Substitutions in a nanobody against a Donghicola response regulatory domain

The target was a response regulatory domain-containing protein from Donghicola, possibly just one domain of the full protein.

Target sequence: MRVALIEDDDLHAEVVGRWMARESRVVFKRFHSATEFLDSLTSNDSDLPDVVFVDYHLGESTGAEFVTKIRGMTDARSDIGIVLFSGVDIVEFSEILEGLDVDGFLLKDDLSRERLTMVAGLAVQSSHRRQELSELKGR

Starting nanobody (VHH): QVQLQESGGGLVQPGGSLRLSCAASGSISQVNNYGWYRQAPGKQRELVAAIFNGGDTDYADSVKGRFTISRDNAKNTVYLQMNSLKPEDTAVYYCTAFIRGSIRSYWGQGTQVTVSS

Here is the predicted structure of the unmutated complex.
């Protein structure tokens, strides 16, 4: 399982990275910005992540803008698993999330090794269902 | 609006112990996560230990079994118990705290730990 994280806060990024490094069959990469991540996608399609965790607060932009950009792509990149990774209350996000095509969310308040692994696995399953539907429609 | 103050640093002999403390003050709703970083001269800053609201912890391999992170939520304080200290542990130690709803973690100004005979 290939896991990407877009997170500029070192505390969360380094803990997530160490927890993922202890999981067998996980390849992990951290990006400091959405731009850095998007540049990596255009260089080699064979290295697509199975899931990307994206901080909702990306400085002057949001994770919502990132989701819209990924889902607007016309190839397999549009189907990658996306998890919003946020420090704010989910109730505040309910209306924002209603229009976003994401595969999960994880509150930084609820961060644990078990929750991280569970949310990643569910997001990958959700992404695989999206890929299957895309292939059926393309036939 | 949030301030972190480290204390408990100093000079200690190899094999000795120190306990670092970091108190968070200001406009604090809830501290979710704490971390301790260290930076030795000429080296990059390193995450030493972290503790989360649910009690999960994380340690760098170089300190595992010697250092213990703990927290007192009533005092908004995080601790680092450092045992079996080595010269390689010499660094400025920084605490960090992630407050609920914040964009980024807050940082203290650091406390010096020196391990020398």
């Amino acid at each position: 399982m290939r896991v990407a994280l877009i997170e500029d806060d070192d505390l969360h990024a380094e803990v997530v990275g160490r927890w993922m490094a202890r999981e067998s069959r996980v390849v992990f990469k951290r990006f400091h910005s959405a731009t850095e991540f998007l540049d990596s996608l255009t260089s080699n399609d064979s290295d697509l992540p199975d899931v990307v965790f994206v901080d909702y607060h990306l400085g002057e932009s949001t994770g919502a803008e990132f989701v819209t950009k990924i889902r607007g792509m016309t190839d397999a990149r549009s189907d990658i698993g996306i998890v919003l990774f946020s420090g704010v209350d989910i109730v505040e996000f309910s209306e924002i999330l209603e229009g976003l095509d994401v595969d999960g969310f994880l509150l930084k308040d609820d961060l644990s090794r078990e929750r991280l692994t569970m949310v990643a696995g569910l997001a990958v399953q959700s992404s695989h269902r999206r890929q299957e539907l895309s292939e059926l429609k393309g036939r | 609006q949030v301030q972190l103050q480290e204390s408990g640093g100093g000079l200690v002999q190899p094999g000795g112990s120190l306990r670092l403390s970091c108190a968070a003050s200001g406009s604090i709703s809830q501290v979710n996560n704490y971390g301790w970083y260290r930076q030795a001269p000429g080296k990059q800053r390193e995450l030493v230990a972290a503790i989360f609201n649910g009690g999960d912890t994380d340690y760098a391999d170089s300190v595992k079994g010697r250092f213990t992170i703990s927290r007192d939520n009533a005092k908004n304080t995080v601790y680092l118990q450092m045992n079996s200290l080595k010269p390689e542990d010499t660094a400025v130690y920084y605490c960090t705290a992630f407050i609920r709803g914040s964009i980024r973690s807050y940082w203290g100004q650091g406390t010096q730990v020196t391990v020398s005979s």

The site on the target combined a helical face, including Leu11, His12, Val15, Arg18, Trp19 and Arg22, with loops carrying Asp9, Gly87 and the stretch from Lys108 to Ser112. Residues are numbered sequentially along each chain, not by an antibody scheme. All structures and outcomes were computed, with a predicted interface score deciding each verdict in place of an experiment. Each candidate was made from the best design so far, the incumbent, and compared with it. Substituted residues always belong to the binder, and their contact partners to the target.

1. Gly54Thr changed a CDR2 residue with no steady target contact. The candidate was superior by the score and became the incumbent. Thr54 lay against the target's Asp110, Leu111 and Ser112 and hydrogen-bonded to the Leu111 backbone, while binder Asn53 gained a bond to the Asp109 backbone. A small polar side chain probably filled unused space beside this loop.

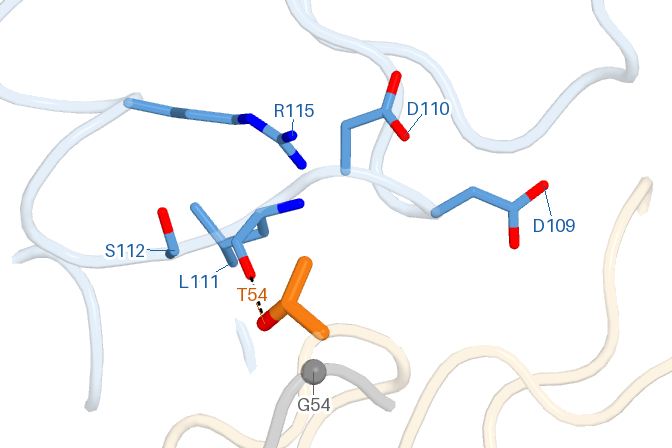
Gly54Thr beside target residues Asp109 to Ser112, with the old side chain gray, the new one orange and the target's residues blue. Only one of the repeated predictions is pictured each time, with dashes for its possible hydrogen bonds; some don't hold up in repeat predictions, and the text doesn't count them.

2. Asn32Val + Asp56Thr + Arg100Val + Gly101Ser spanned all three CDRs. Asn32 had hydrogen-bonded to the target's Asp109, and Arg100 had formed a salt bridge with it and touched Asp89. Asp56 had contacted Trp19, Ser112 and the Arg113 backbone, and Gly101 had bonded to Gly87, backbone to backbone. The combination was predicted to bind worse and was dropped. Val32 and Ser101 made no steady contact, Thr56 kept only Trp19, and Val100 met Gly87. Lost polar contacts were a plausible cause, though no substitution could be singled out.

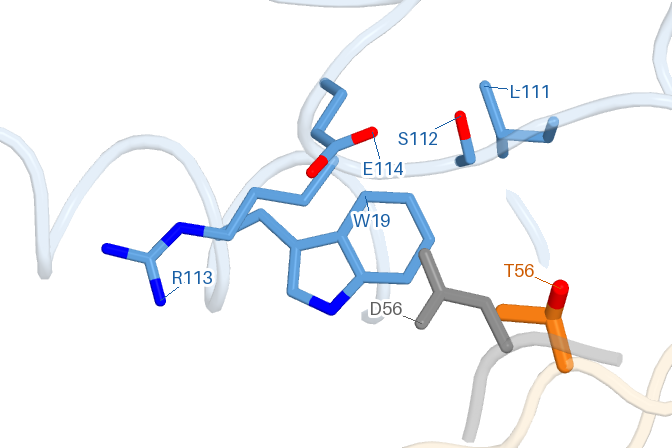
Asp56Thr with target Trp19, Leu111, Ser112 and Arg113.

3. Phe52Tyr added a hydroxyl to a CDR2 ring that rested on the target's Val15, Trp19 and Leu111. This candidate was far inferior by the score and was discarded. No reliable binding arrangement emerged. The hydrophobic patch probably offered the hydroxyl neither room nor a partner.

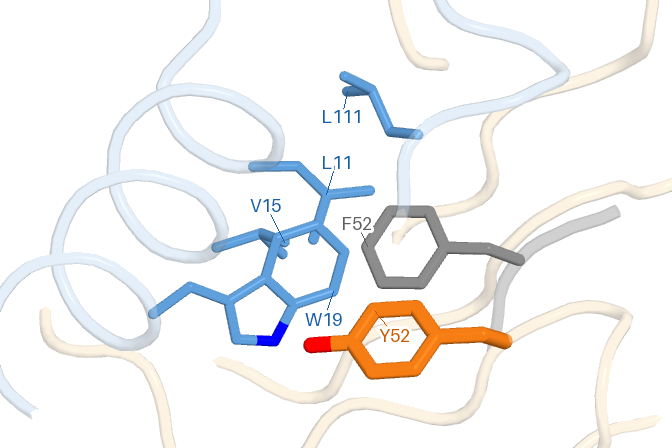
Phe52Tyr with target Leu11, Val15, Trp19 and Leu111.

4. Tyr59Ser removed a CDR2 ring that only grazed the target's Arg18 and Arg22. The score was essentially unchanged, so the incumbent stayed. Ser59 still brushed Arg18, and the ring had apparently contributed little.

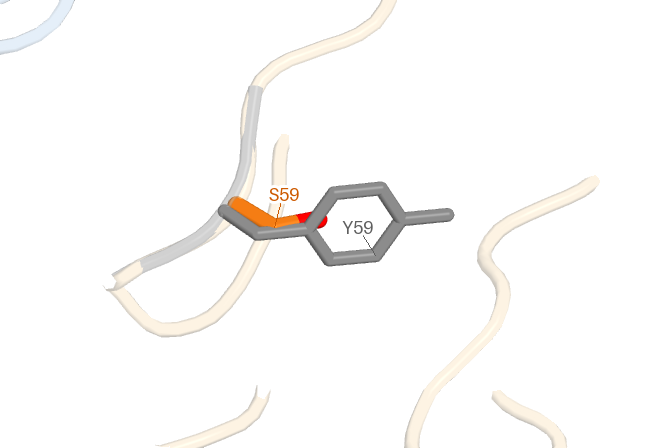
Tyr59Ser, with no target residue near enough to draw.

5. Tyr34Trp enlarged a CDR1 residue in marginal contact with the target's Leu11. Predicted to bind better, it became the incumbent. Trp34 itself remained marginal, but binder Asn33 and Tyr37 gained hydrogen bonds to the backbones of Lys108 and Asp10, respectively, and binder Thr96 met Leu11. The benefit may have come indirectly, through the positioning of neighbors.

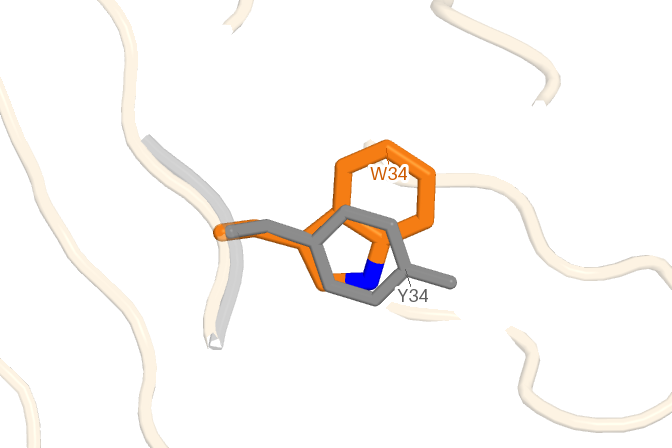
Tyr34Trp, with no target residue near enough to draw.

6. Thr57Gln replaced a CDR2 residue whose backbone hydrogen-bonded to the target's Arg113. The candidate scored about level with the incumbent and was not kept. Gln57 only skimmed Trp19, and binder Asp56 and Asp58 lost salt bridges to Arg113, suggesting that these links were dispensable.

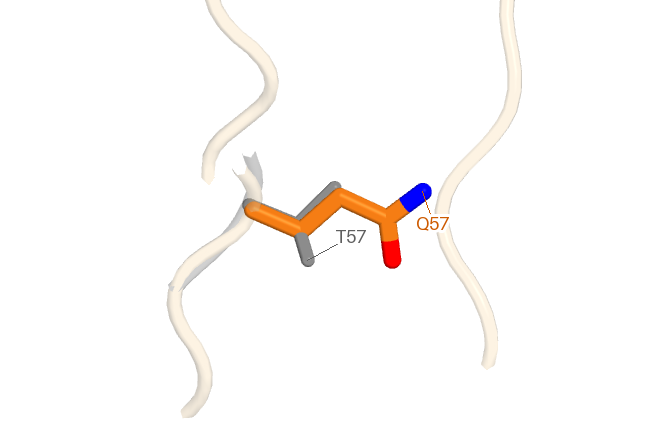
Thr57Gln, with no target residue near enough to draw.

7. Asn33Gln lengthened a CDR1 side chain that hydrogen-bonded to the target's His12 and the Lys108 backbone. Predicted binding was worse, and Asn33 stayed. Gln33 kept the Lys108 bond but lost His12, and the binder's Thr96 slipped from Leu11. The shorter amide probably had the reach to serve both partners.

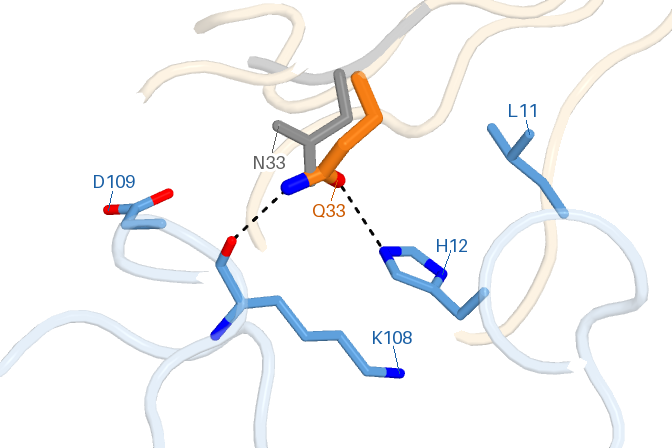
Asn33Gln with target Leu11, His12, Lys108 and Asp109.

8. Asn32Leu + Phe52Leu + Tyr59Phe + Ser102Ala came next. Asn32 had hydrogen-bonded to the target's Asp109, Phe52 had covered Val15, Trp19 and Leu111, Tyr59 had grazed Arg18 and Arg22, and Ser102 had lacked a steady partner. The set was superior by the score, and all four were carried forward. Leu32 leaned on Asp109, Leu52 kept Trp19 and Leu111, the Phe59 backbone bonded to Arg22, and Ala102 remained free. Binder Asp61 also gained a salt bridge with Arg22. The credit could not be assigned to any one substitution.

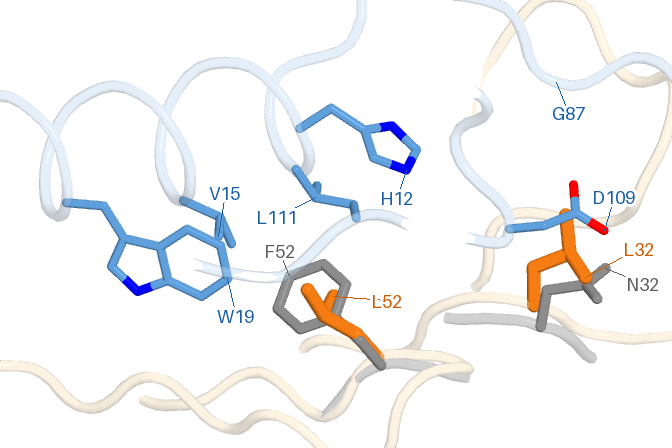
Phe52Leu and Asn32Leu with target Val15, Trp19, Asp109 and Leu111.

9. Gly35Asp introduced a charge at a CDR1 position that lightly touched the target's Leu11. The candidate was predicted to bind far worse and was set aside. The model found no dependable complex. A carboxylate was probably crowded and poorly solvated next to Leu11.

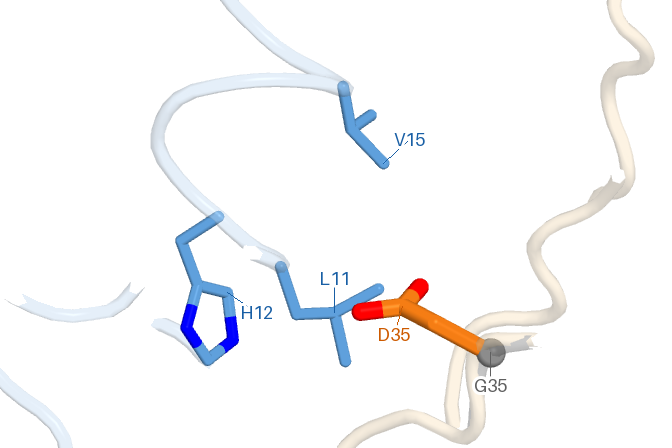
Gly35Asp laid onto the earlier design's pose, with target Leu11, His12 and Val15.

10. Leu52Phe restored the original ring where leucine contacted the target's Trp19 and Leu111. The score hardly moved, and Leu52 stayed. Phe52 regained Val15, but either hydrophobic side chain seemed sufficient. Phe52Leu was therefore unlikely to explain the gain in candidate 8.

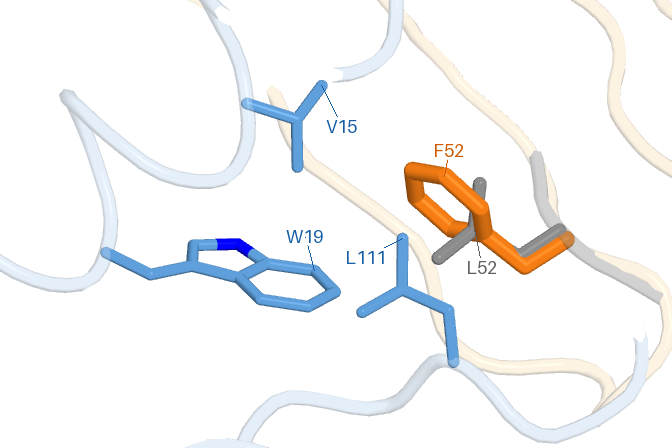
Leu52Phe with target Val15, Trp19 and Leu111.

11. Gly35Asp + Asn53Ile + Asp56Glu + Gly101Thr altered residues that had respectively grazed the target's Leu11, bonded to the Asp109 backbone, contacted Trp19, Ser112 and Arg113, and bonded to Gly87. Far inferior by the score, the candidate was abandoned. It yielded no trustworthy pose. Gly35Asp had done the same alone, so little could be learned about the other three.

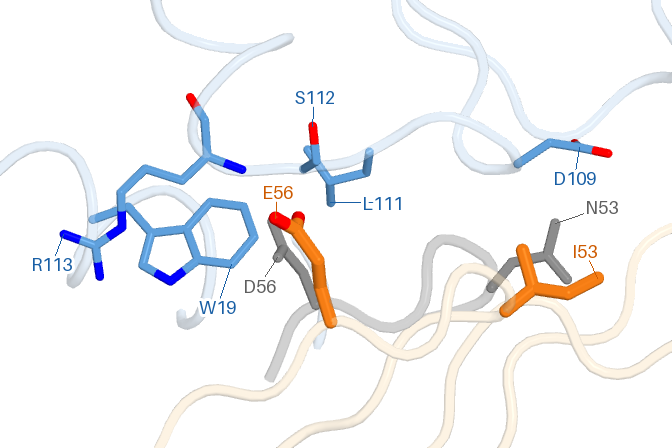
Asp56Glu and Asn53Ile laid onto the earlier design's pose, with target Trp19, Asp109, Ser112 and Arg113.

12. Leu32Ala + Asn33Leu + Trp34Phe + Phe98Trp reworked CDR1 and CDR3. Leu32 had touched the target's Asp109, Asn33 had bonded to His12 and Lys108, Trp34 had brushed Leu11, and Phe98 had lain against His12, Gly87 and Lys108. The candidate was predicted to bind worse, and the incumbent held. Ala32 kept Asp109, Phe34 had no steady contact, and Trp98 traded Gly87 for Asp9. Leu33 touched Leu11 and His12 without hydrogen bonding. That loss echoed candidate 7, although the cause was not isolated.

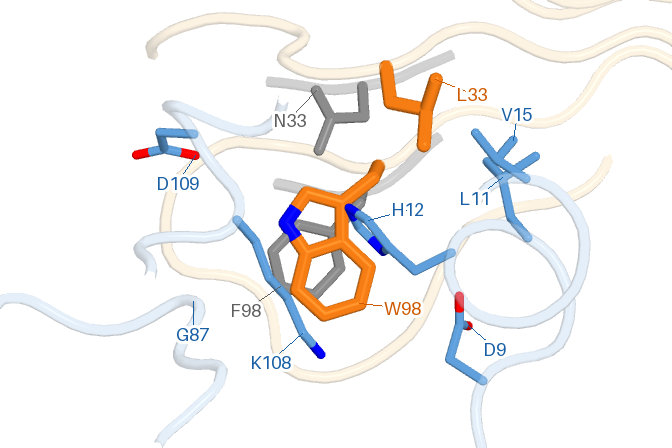
Phe98Trp and Asn33Leu with target Asp9, Leu11, His12, Gly87 and Lys108.

13. Phe98Ile removed the CDR3 ring spanning the target's His12, Gly87 and Lys108. It was inferior by the score, so Phe98 remained. Ile98 reached only His12, and binder Ser105 lost its backbone bond to Asp9. The branched side chain probably could not cover the same surface.

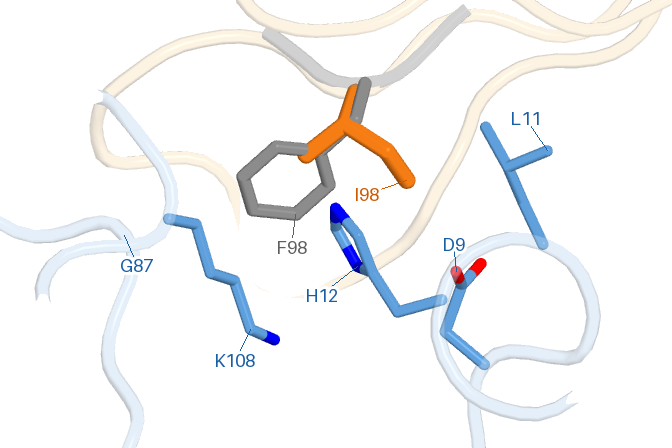
Phe98Ile with target His12, Gly87 and Lys108.

14. Phe59Leu changed a residue that hydrogen-bonded to the target's Arg22 through its backbone. Predicted binding was much the same, and the incumbent was retained. Leu59 kept the bond, which required no particular side chain.

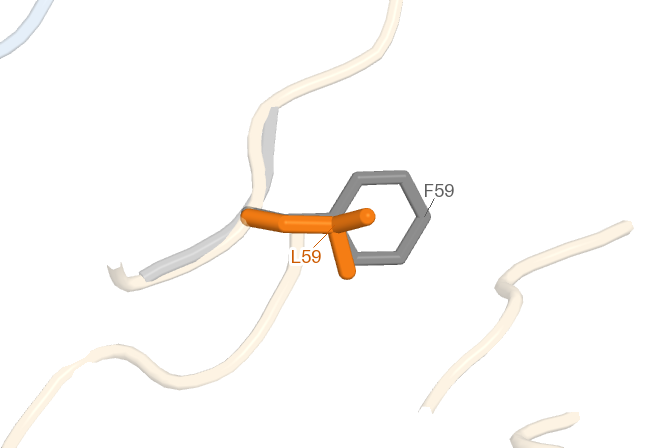
Phe59Leu, with no target residue near enough to draw.

15. Leu52Gly + Asp56Tyr + Gly101Arg + Arg104Ser changed CDR2 and CDR3. Leu52 had contacted the target's Trp19 and Leu111, Asp56 had met Trp19, Ser112 and Arg113, Gly101 had bonded to Gly87, and Arg104 had skimmed Asp9. The result was far inferior by the score and was rejected. Gly52 lost its contacts, while Tyr56 lay on Val15, Trp19 and Leu111. Arg101 kept the Gly87 bond and added salt bridges to Asp89 and Glu92, and Ser104 stayed marginal. The new contacts may not have compensated for emptying position 52, but the effects were inseparable.

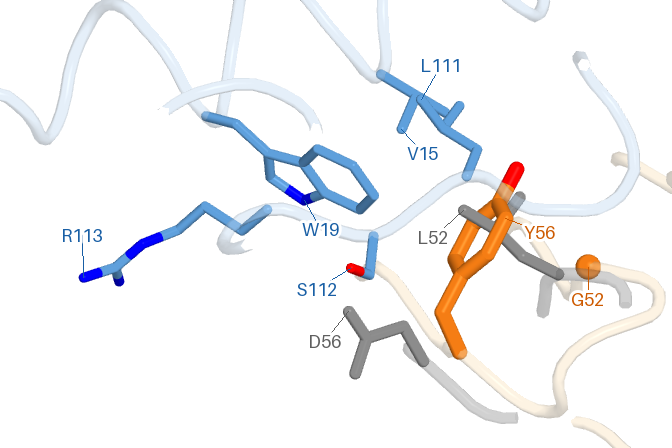
Asp56Tyr and Leu52Gly with target Val15, Trp19, Leu111, Ser112 and Arg113.

16. Phe59Ile put a branched side chain on the residue whose backbone bonded to the target's Arg22. The score showed no real difference, and Phe59 stayed. Ile59 merely brushed Arg18 and Arg22, so even the backbone bond appeared optional.

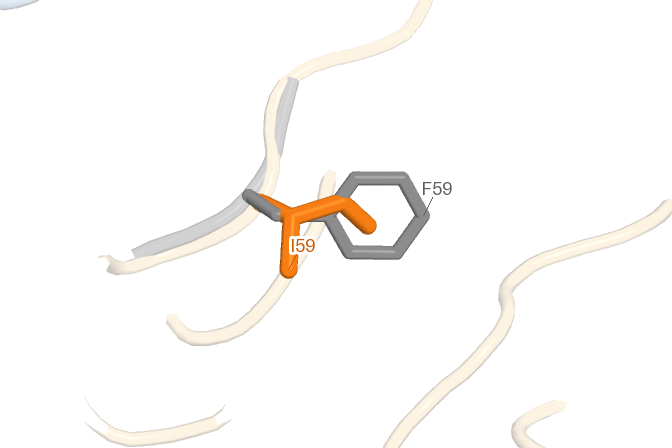
Phe59Ile, with no target residue near enough to draw.

The best design was candidate 8, carrying Asn32Leu + Tyr34Trp + Phe52Leu + Gly54Thr + Tyr59Phe + Ser102Ala. It was far superior to the start by the score, and its interface was predicted with confidence.

Final sequence: QVQLQESGGGLVQPGGSLRLSCAASGSISQVLNWGWYRQAPGKQRELVAAILNTGDTDFADSVKGRFTISRDNAKNTVYLQMNSLKPEDTAVYYCTAFIRGAIRSYWGQGTQVTVSS

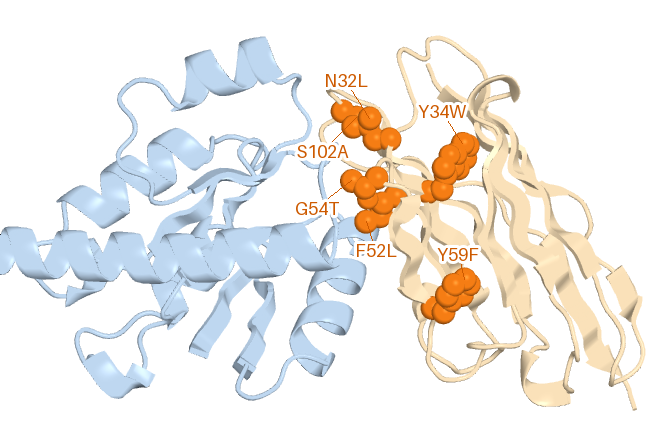
The whole final complex, with the target pale blue, the binder pale orange and side chains that differ from the start as orange spheres.

The predictions favored a binder with Leu or Phe at 52 against the target's Trp19 and Leu111, and Thr at 54 along the Asp110 to Ser112 loop. They favored Asn at 33 for bonds to His12 and Lys108, Phe at 98 across His12, Gly87 and Lys108, and Trp at 34, apparently as indirect support. Binder Tyr37 on Leu11, Asp58 with Arg18 and Arg22, and Arg100 with Asp109 also carried the modelled interface, though none was tested alone. Position 59 tolerated varied side chains, and 57 accepted Gln. The predictions argued against Gln at 33, Ile at 98 and, most strongly, Tyr at 52 or Asp in place of Gly35, both of which brought polar groups to the target's hydrophobic surface.